# Designing a minibinder for a DUF559 domain-containing protein from Microbacterium

Target sequence: MESPKETETRLLIVDAGLPEPVVQHEVREGQRLVARIDLAYPQWKIAIEYEGDGHRTDAAQWRRDIQRQRELEDRGWIVIRLTQLDLMDGSGAFLGRLRRAVAMRQA

Starting binder sequence: DPPERAYRAYLRLARELVRQALEYGVDEDEIRRLLARARRKPRGGDPRERRAALREFARRMLRLMYAAERRAERRERAQ

Predicted structure:
């Protein structure tokens, strides 16, 4: 089930005039699943990852997050991390980073 | 038309939000009241006003969904 934070992020992106991202996009090498990305622009290899509260107190989750980002970056993906503060604060910093990434990939 | 396209995309996501809210256990009567409120605000002709009404609807729905999520998290910790 998609979390409310992911849906809020999708609404924010649409409200900013950007295309809707793909939900639950799978990055694969042959039949091996490298990562499942919650919100992605596969055409530009841009991943949008929500940074949850668990990384503060859960070393295993933190290691999984680092490994996930490394796997994606090794394959040419730009990983843009989004926090609750980004959502609360009008999300200008997040949208600026996203627009910059889209512009670089469209060039 | 970019304003109309943005409105339609927002509307589709707002409808999806209703489905998610039901799955999260948000009270159906609250959802119904919010929908009724949103429909009273929009007037035909201006997509900006229609989208503003949907934005307010979405904000209130997300607030209810976050409250439901916090209740579920508290229940899990109590077990």
């Amino acid at each position: 089930m998609e979390s409310p934070k992911e849906t809020e992020t999708r609404l924010l992106i649409v409200d900013a005039g950007l295309p809707e991202p793909v939900v639950q996009h799978e990055v694969r090498e042959g039949q091996r699943l490298v990562a499942r990305i919650d919100l992605a622009y596969p055409q530009w290899k841009i991943a949008i990852e929500y940074e949850g509260d668990g990384h503060r107190t859960d070393a295993a989750q933190w290691r999984r997050d680092i490994q996930r980002q490394r796997e994606l970056e090794d394959r040419g993906w730009i990983v843009i991390r989004l926090t609750q503060l980004d959502l609360m604060d009008g999300s200008g910093a997040f949208l600026g980073r996203l627009r910059r990434a889209v512009a670089m990939r469209q060039a | 038309d970019p304003p109309e396209r943005a409105y339609r995309a927002y509307l589709r996501l707002a409808r999806e939000l209703v489905r998610q809210a039901l799955e999260y256990g948000v009270d159906e009567d609250e959802i119904r009241r919010l929908l009724a409120r949103a429909r009273r605000k929009p007037r035909g002709g201006d997509p900006r006003e229609r989208r503003a009404a949907l934005r307010e609807f979405a904000r209130r729905m997300l607030r209810l969904m976050y409250a439901a999520e916090r209740r579920a998290e508290r229940r899990e910790r109590a077990q």

Nothing here is measured in a lab: the structures and the effect of each change are computer predictions.

## Helices 1 and 3 of the binder

Problem: Is binding predicted to be tighter or looser after Y10K/L62P/E69D than in the starting design, our first reference?

Solution: Much looser. Binder Tyr10 lies against target Leu11 and Asp15, but in the variant's shifted pose lysine only grazes target Glu8. Pro62 keeps leucine's contact with target Pro4 and loses Glu8, while Asp69 lets go of Pro4. Proline may distort helix 3, though the three effects cannot be separated.

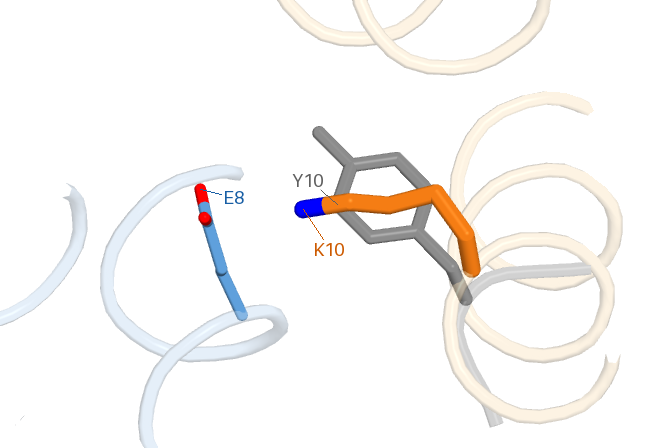
Y10K near target Glu8, with the old binder laid onto the new pose, the old side chain gray, the new one orange and target residues blue. Only one of the repeated predictions is pictured each time, with dashes for its possible hydrogen bonds; a bond that most other predictions lack is treated as absent in the text.

Problem: In the model, does Y10H/E16D tighten or loosen the complex?

Solution: Neither, really. His10 trades target Leu11 for Val14 and stays against Asp15. Asp16 keeps glutamate's salt bridge to target Arg10 and no longer sits close to the like-charged target Glu2. The smaller side chains seem adequate, but the reference stays.

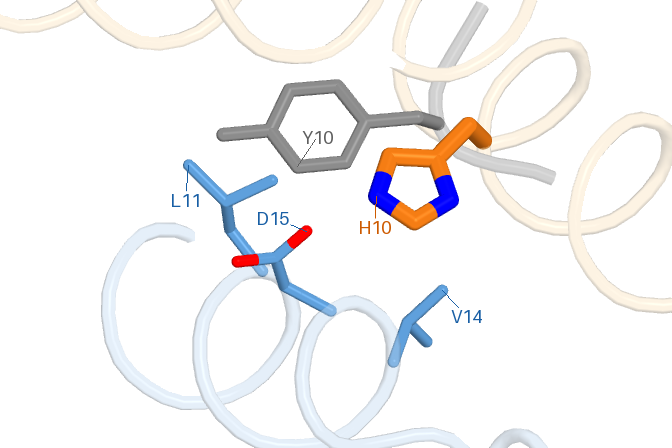
Y10H beside target Leu11, Val14 and Asp15.

Problem: Is the R51K/L62Y variant expected to hold the target more tightly?

Solution: Seemingly not; its grip loosens greatly, and no reliable pose emerges. In the reference, binder Arg51 forms a salt bridge with target Asp15, and Leu62 rests on target Pro4 and Glu8. Lysine preserves the charge, so crowding by the bulky tyrosine is the likelier cause.

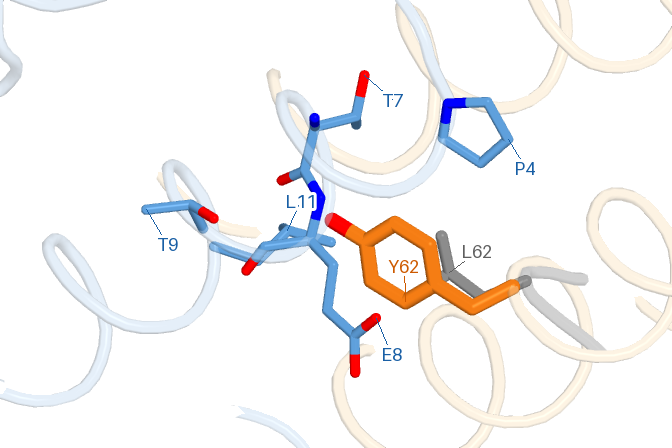
L62Y laid onto the earlier design's pose, near target Pro4, Thr7, Glu8 and Leu11.

Problem: Tighter or looser predicted binding after Y24Q/L62R/E69W?

Solution: Far looser, with no dependable pose. All three original residues touch target Pro4, and binder Tyr24 also covers target Met1. Losing an aromatic ring while adding two large side chains may spoil the fit around that proline.

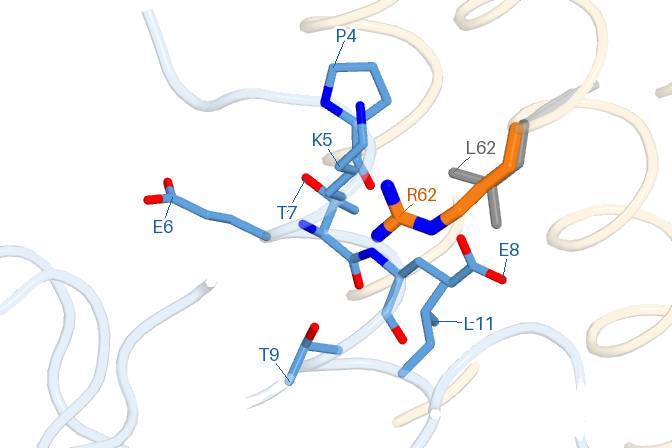
L62R laid onto the earlier design's pose, near target Pro4, Thr7, Glu8 and Leu11.

## Around the target's Thr7, Leu11 and Val14

Problem: Does Y10K/L13Q tighten or loosen the modelled complex?

Solution: Neither; it is about unchanged. Lys10 replaces tyrosine's packing with a salt bridge to target Asp15. Gln13 keeps only Leu11 of leucine's target partners, Arg10, Leu11 and Val14. The new charge pair may offset the lost packing. Since Y10K is tolerated here, L62P or E69D more likely explains the first variant's loss.

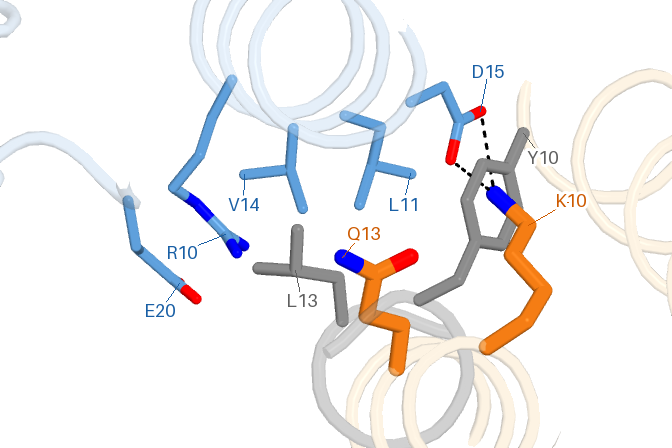
L13Q and Y10K near target Arg10, Leu11, Val14 and Asp15.

Problem: Is R12L/Q20N/E23L predicted to strengthen the binder's hold?

Solution: Seemingly not; the hold weakens. Leu12 cannot make arginine's salt bridge to target Glu20. Asn20, one carbon shorter than glutamine, loses the hydrogen bonds to target Glu2 and Thr7. Leu23 touches target Met1, as glutamate does. The missing polar links plausibly account for the drop.

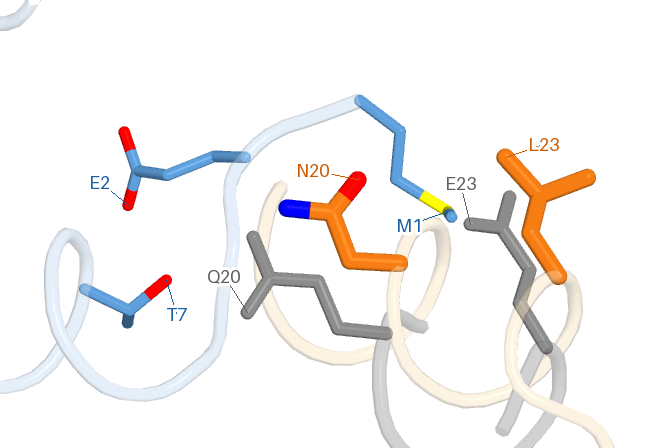
Q20N and E23L near target Met1, Glu2 and Thr7.

Problem: Tighter or looser binding in the model after L17N/A58G?

Solution: Much looser, and the binder cannot be placed with confidence. In the reference, binder Leu17 sits against target Thr7, and Ala58 just brushes target Leu11. Asparagine makes a nonpolar contact polar, and glycine tends to destabilize helices, so both the interface and the fold may suffer.

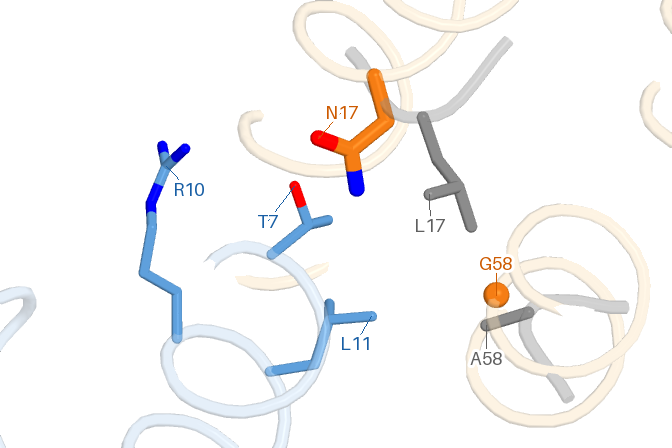
L17N and A58G near target Thr7, Arg10 and Leu11.

## Around the target's Pro4

Problem: In the model, does Y24G/R55M/Y66W tighten or loosen the complex?

Solution: It loosens it greatly, leaving no trustworthy pose. Glycine removes the ring covering target Met1 and Pro4, and methionine cannot keep Arg55's salt bridge to target Asp15. Tryptophan lacks the hydroxyl with which Tyr66 can hydrogen bond to target Glu8. Any of these could matter.

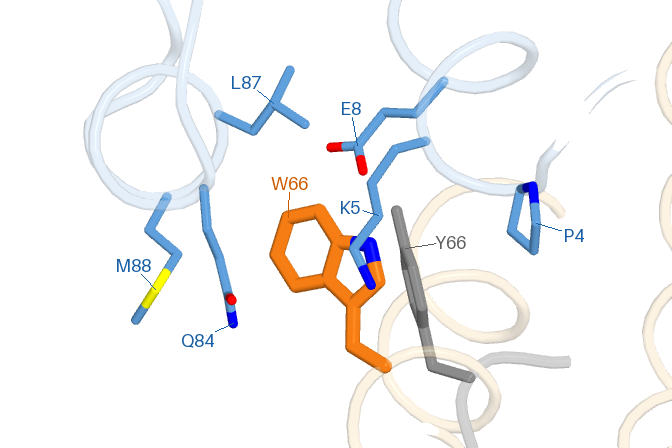
Y66W near target Pro4, Lys5, Glu8 and Leu87.

Problem: Should we expect the Y24E/L62F variant to grip more tightly?

Solution: Seemingly not; the predicted grip is far weaker and the pose uncertain. Both neighbours of target Pro4 change: an acid replaces the Tyr24 ring, and a wider, rigid ring replaces Leu62. Nonpolar character alone may not suffice at 62, although Y24E could also be responsible.

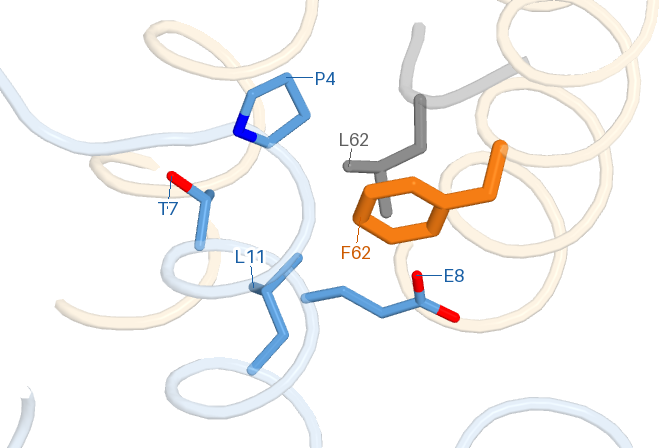
L62F near target Pro4, Thr7, Glu8 and Leu11.

## Along the target's helix, from Pro4 to Asp15

Problem: Tighter or looser predicted binding after L13I/E16D?

Solution: Tighter, and this variant becomes the reference. Ile13 packs against target Arg10 and Val14, giving up Leu11. Asp16 keeps the salt bridge to Arg10 and sits clear of target Glu2 in this model. Binder Tyr10 gains a hydrogen bond to target Asp15, while Arg51 loses its bridge there. E16D brought no gain alongside Y10H, so isoleucine's branched shape may be what helps, but it is not tested alone.

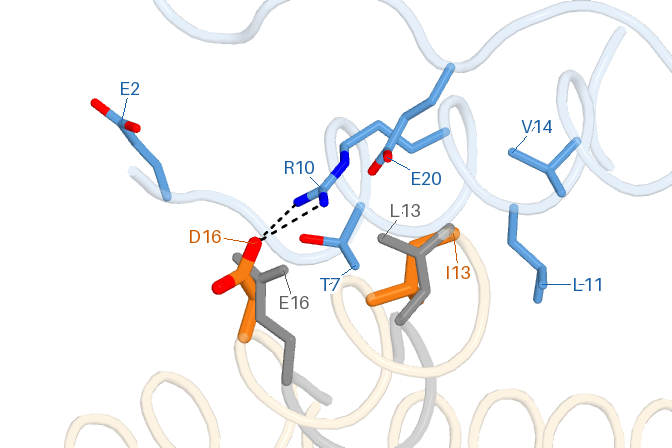
L13I and E16D near target Glu2, Arg10, Leu11 and Val14.

Problem: Does Q20R/R59L tighten or loosen the computed complex?

Solution: It loosens it. Arg20 keeps glutamine's hydrogen bond to target Thr7 and moves its backbone bond from target Glu2 to Ser3. Leu59 settles on target Leu11, which arginine only skims, while binder Ile13 loses target Val14. These mixed changes do not clearly explain the decline.

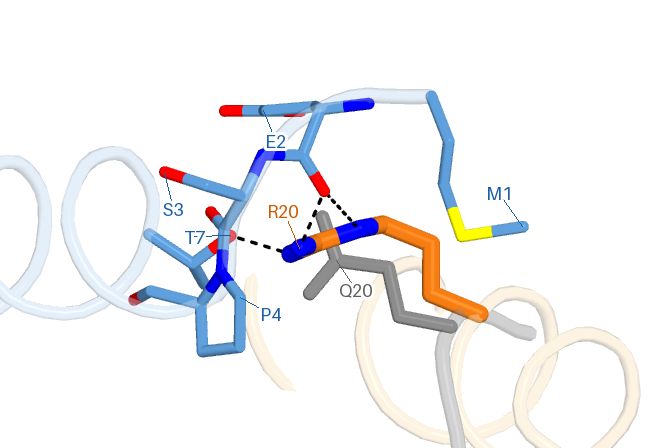
Q20R near target Glu2, Ser3 and Thr7.

Problem: Does the Y10H/Y66D variant hold on more tightly in the model?

Solution: Seemingly not; its grip stays similar, and the reference stands. His10 loses target Leu11 but keeps Val14 and the hydrogen bond to Asp15. Asp66 gives up tyrosine's packing on target Pro4 and Lys5 and its bond to Glu8. Tyr66 therefore appears less important than its contacts suggest.

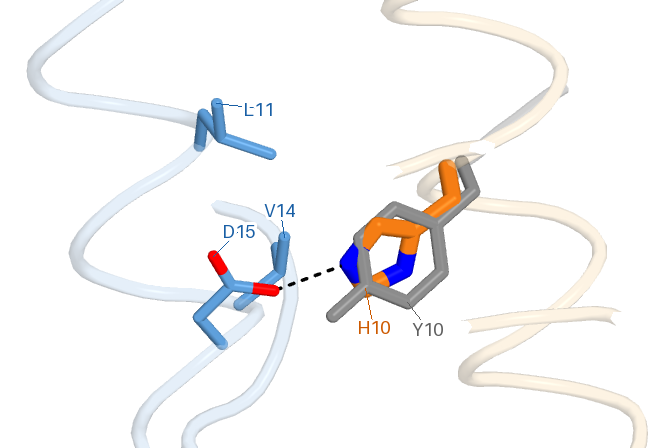
Y10H beside target Leu11, Val14 and Asp15.

Problem: Is tighter or looser binding predicted after R12K/Q20K/L62F?

Solution: Far looser. Lys12 preserves the salt bridge to target Glu20. Lys20 trades glutamine's hydrogen bonds for a salt bridge to target Glu2. Phe62 leaves target Pro4 and lies across Thr7, Glu8 and Leu11, while binder Ala9 and Tyr10 both lose target Val14. The larger ring may pry helix 1 away, though Q20K could share the blame.

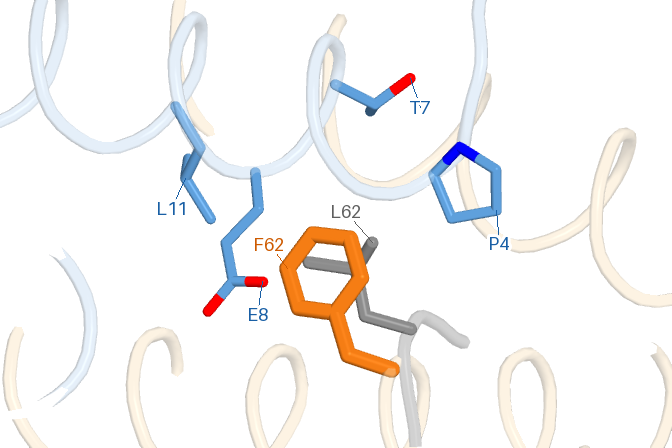
L62F beside target Pro4, Thr7, Glu8 and Leu11.

## The edges of the site and the contacts near Thr7

Problem: In the model, does A6Q/E23R tighten or loosen the complex?

Solution: It tightens it, and both mutations join the reference. Ala6 scarcely reaches target Val14, whereas the longer, polar Gln6 hydrogen bonds to its backbone. Glu23 has no stable partner, and Arg23 lightly touches target Met1 and Glu2. The new bond may help, as may a positive charge near Glu2.

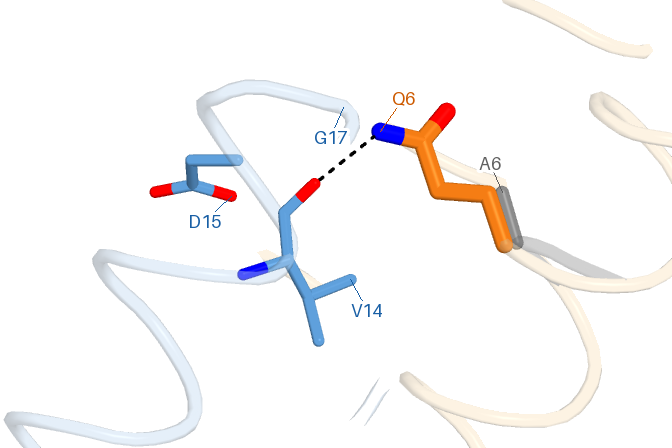
A6Q near target Val14, Asp15 and Gly17.

Problem: Is the Q20H/R48E/M65I variant predicted to hold the target more tightly?

Solution: Seemingly yes, and it is the new reference. His20 loses glutamine's backbone bond to target Glu2 but keeps the hydrogen bond to Thr7, and packs against Glu2, Ser3, Pro4 and Thr7. Ile65 rests on target Pro4, as methionine does, and neither residue at 48 makes steady contact. The compact ring may fit this corner well, though its effect is not isolated.

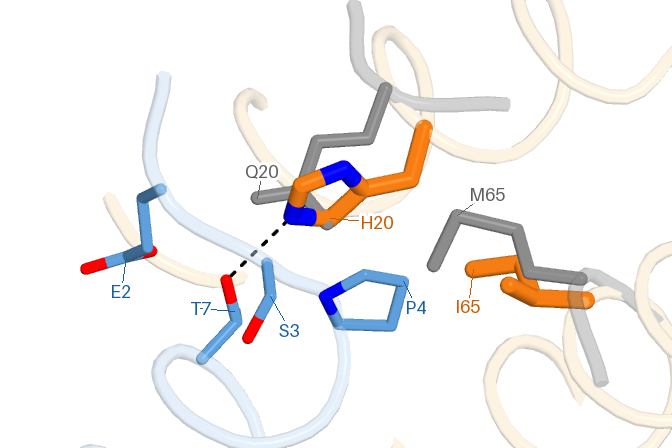
Q20H and M65I near target Glu2, Ser3, Pro4 and Thr7.

Problem: Tighter or looser modelled binding after L17M/I65L?

Solution: Much looser, so the reference stays. Met17 still touches target Thr7 and Leu65 still touches target Pro4, but binder His20 loses target Ser3, Pro4 and its hydrogen bond to Thr7. Even conservative changes of shape can apparently dislodge a neighbour.

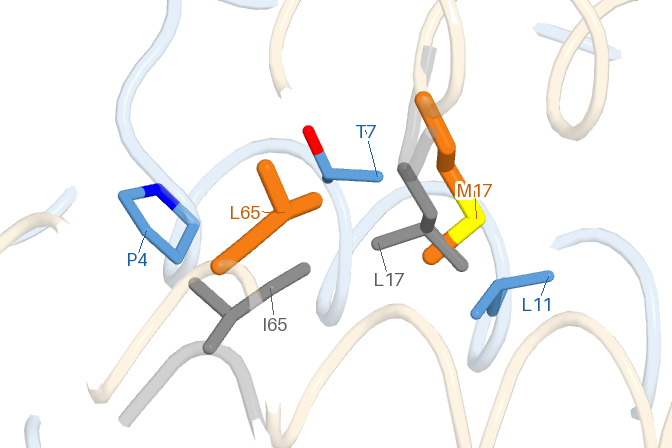
L17M and I65L near target Pro4, Thr7 and Leu11.

## What this target wants from a binder

The best design carries A6Q/L13I/E16D/Q20H/E23R/R48E/M65I and is predicted to bind far better than the start, with a confidently modelled interface.

Final binder sequence: DPPERQYRAYLRIARDLVRHALRYGVDEDEIRRLLARARRKPRGGDPEERRAALREFARRMLRLIYAAERRAERRERAQ

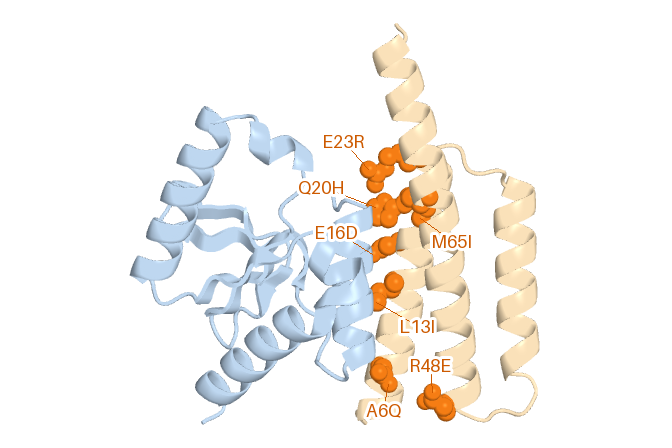
The whole final complex, with the target pale blue, the binder pale orange and side chains that differ from the start as orange spheres.

Because mutations come in groups, each position's role is an inference. The predictions favor a close nonpolar fit along the target's first helix: binder Ile13 on target Arg10, Leu11 and Val14, Leu17 on Thr7, Leu62 on Glu8, and Tyr24 and Ile65 on Pro4.

Around this core, they favor polar partners of suitable reach: binder His20 for target Thr7, Gln6 for the Val14 backbone, an acid at 16 for Arg10, and a base at 12 for Glu20. Binder position 10, facing target Asp15, accepts tyrosine, histidine or lysine, and position 66 tolerates aspartate.

The predictions disfavor proline, arginine or an aromatic ring at binder position 62, and asparagine, arginine or lysine at 20. Every variant that replaces Leu17, Tyr24 or Leu62 fares far worse in the model, so these are the residues to leave in place.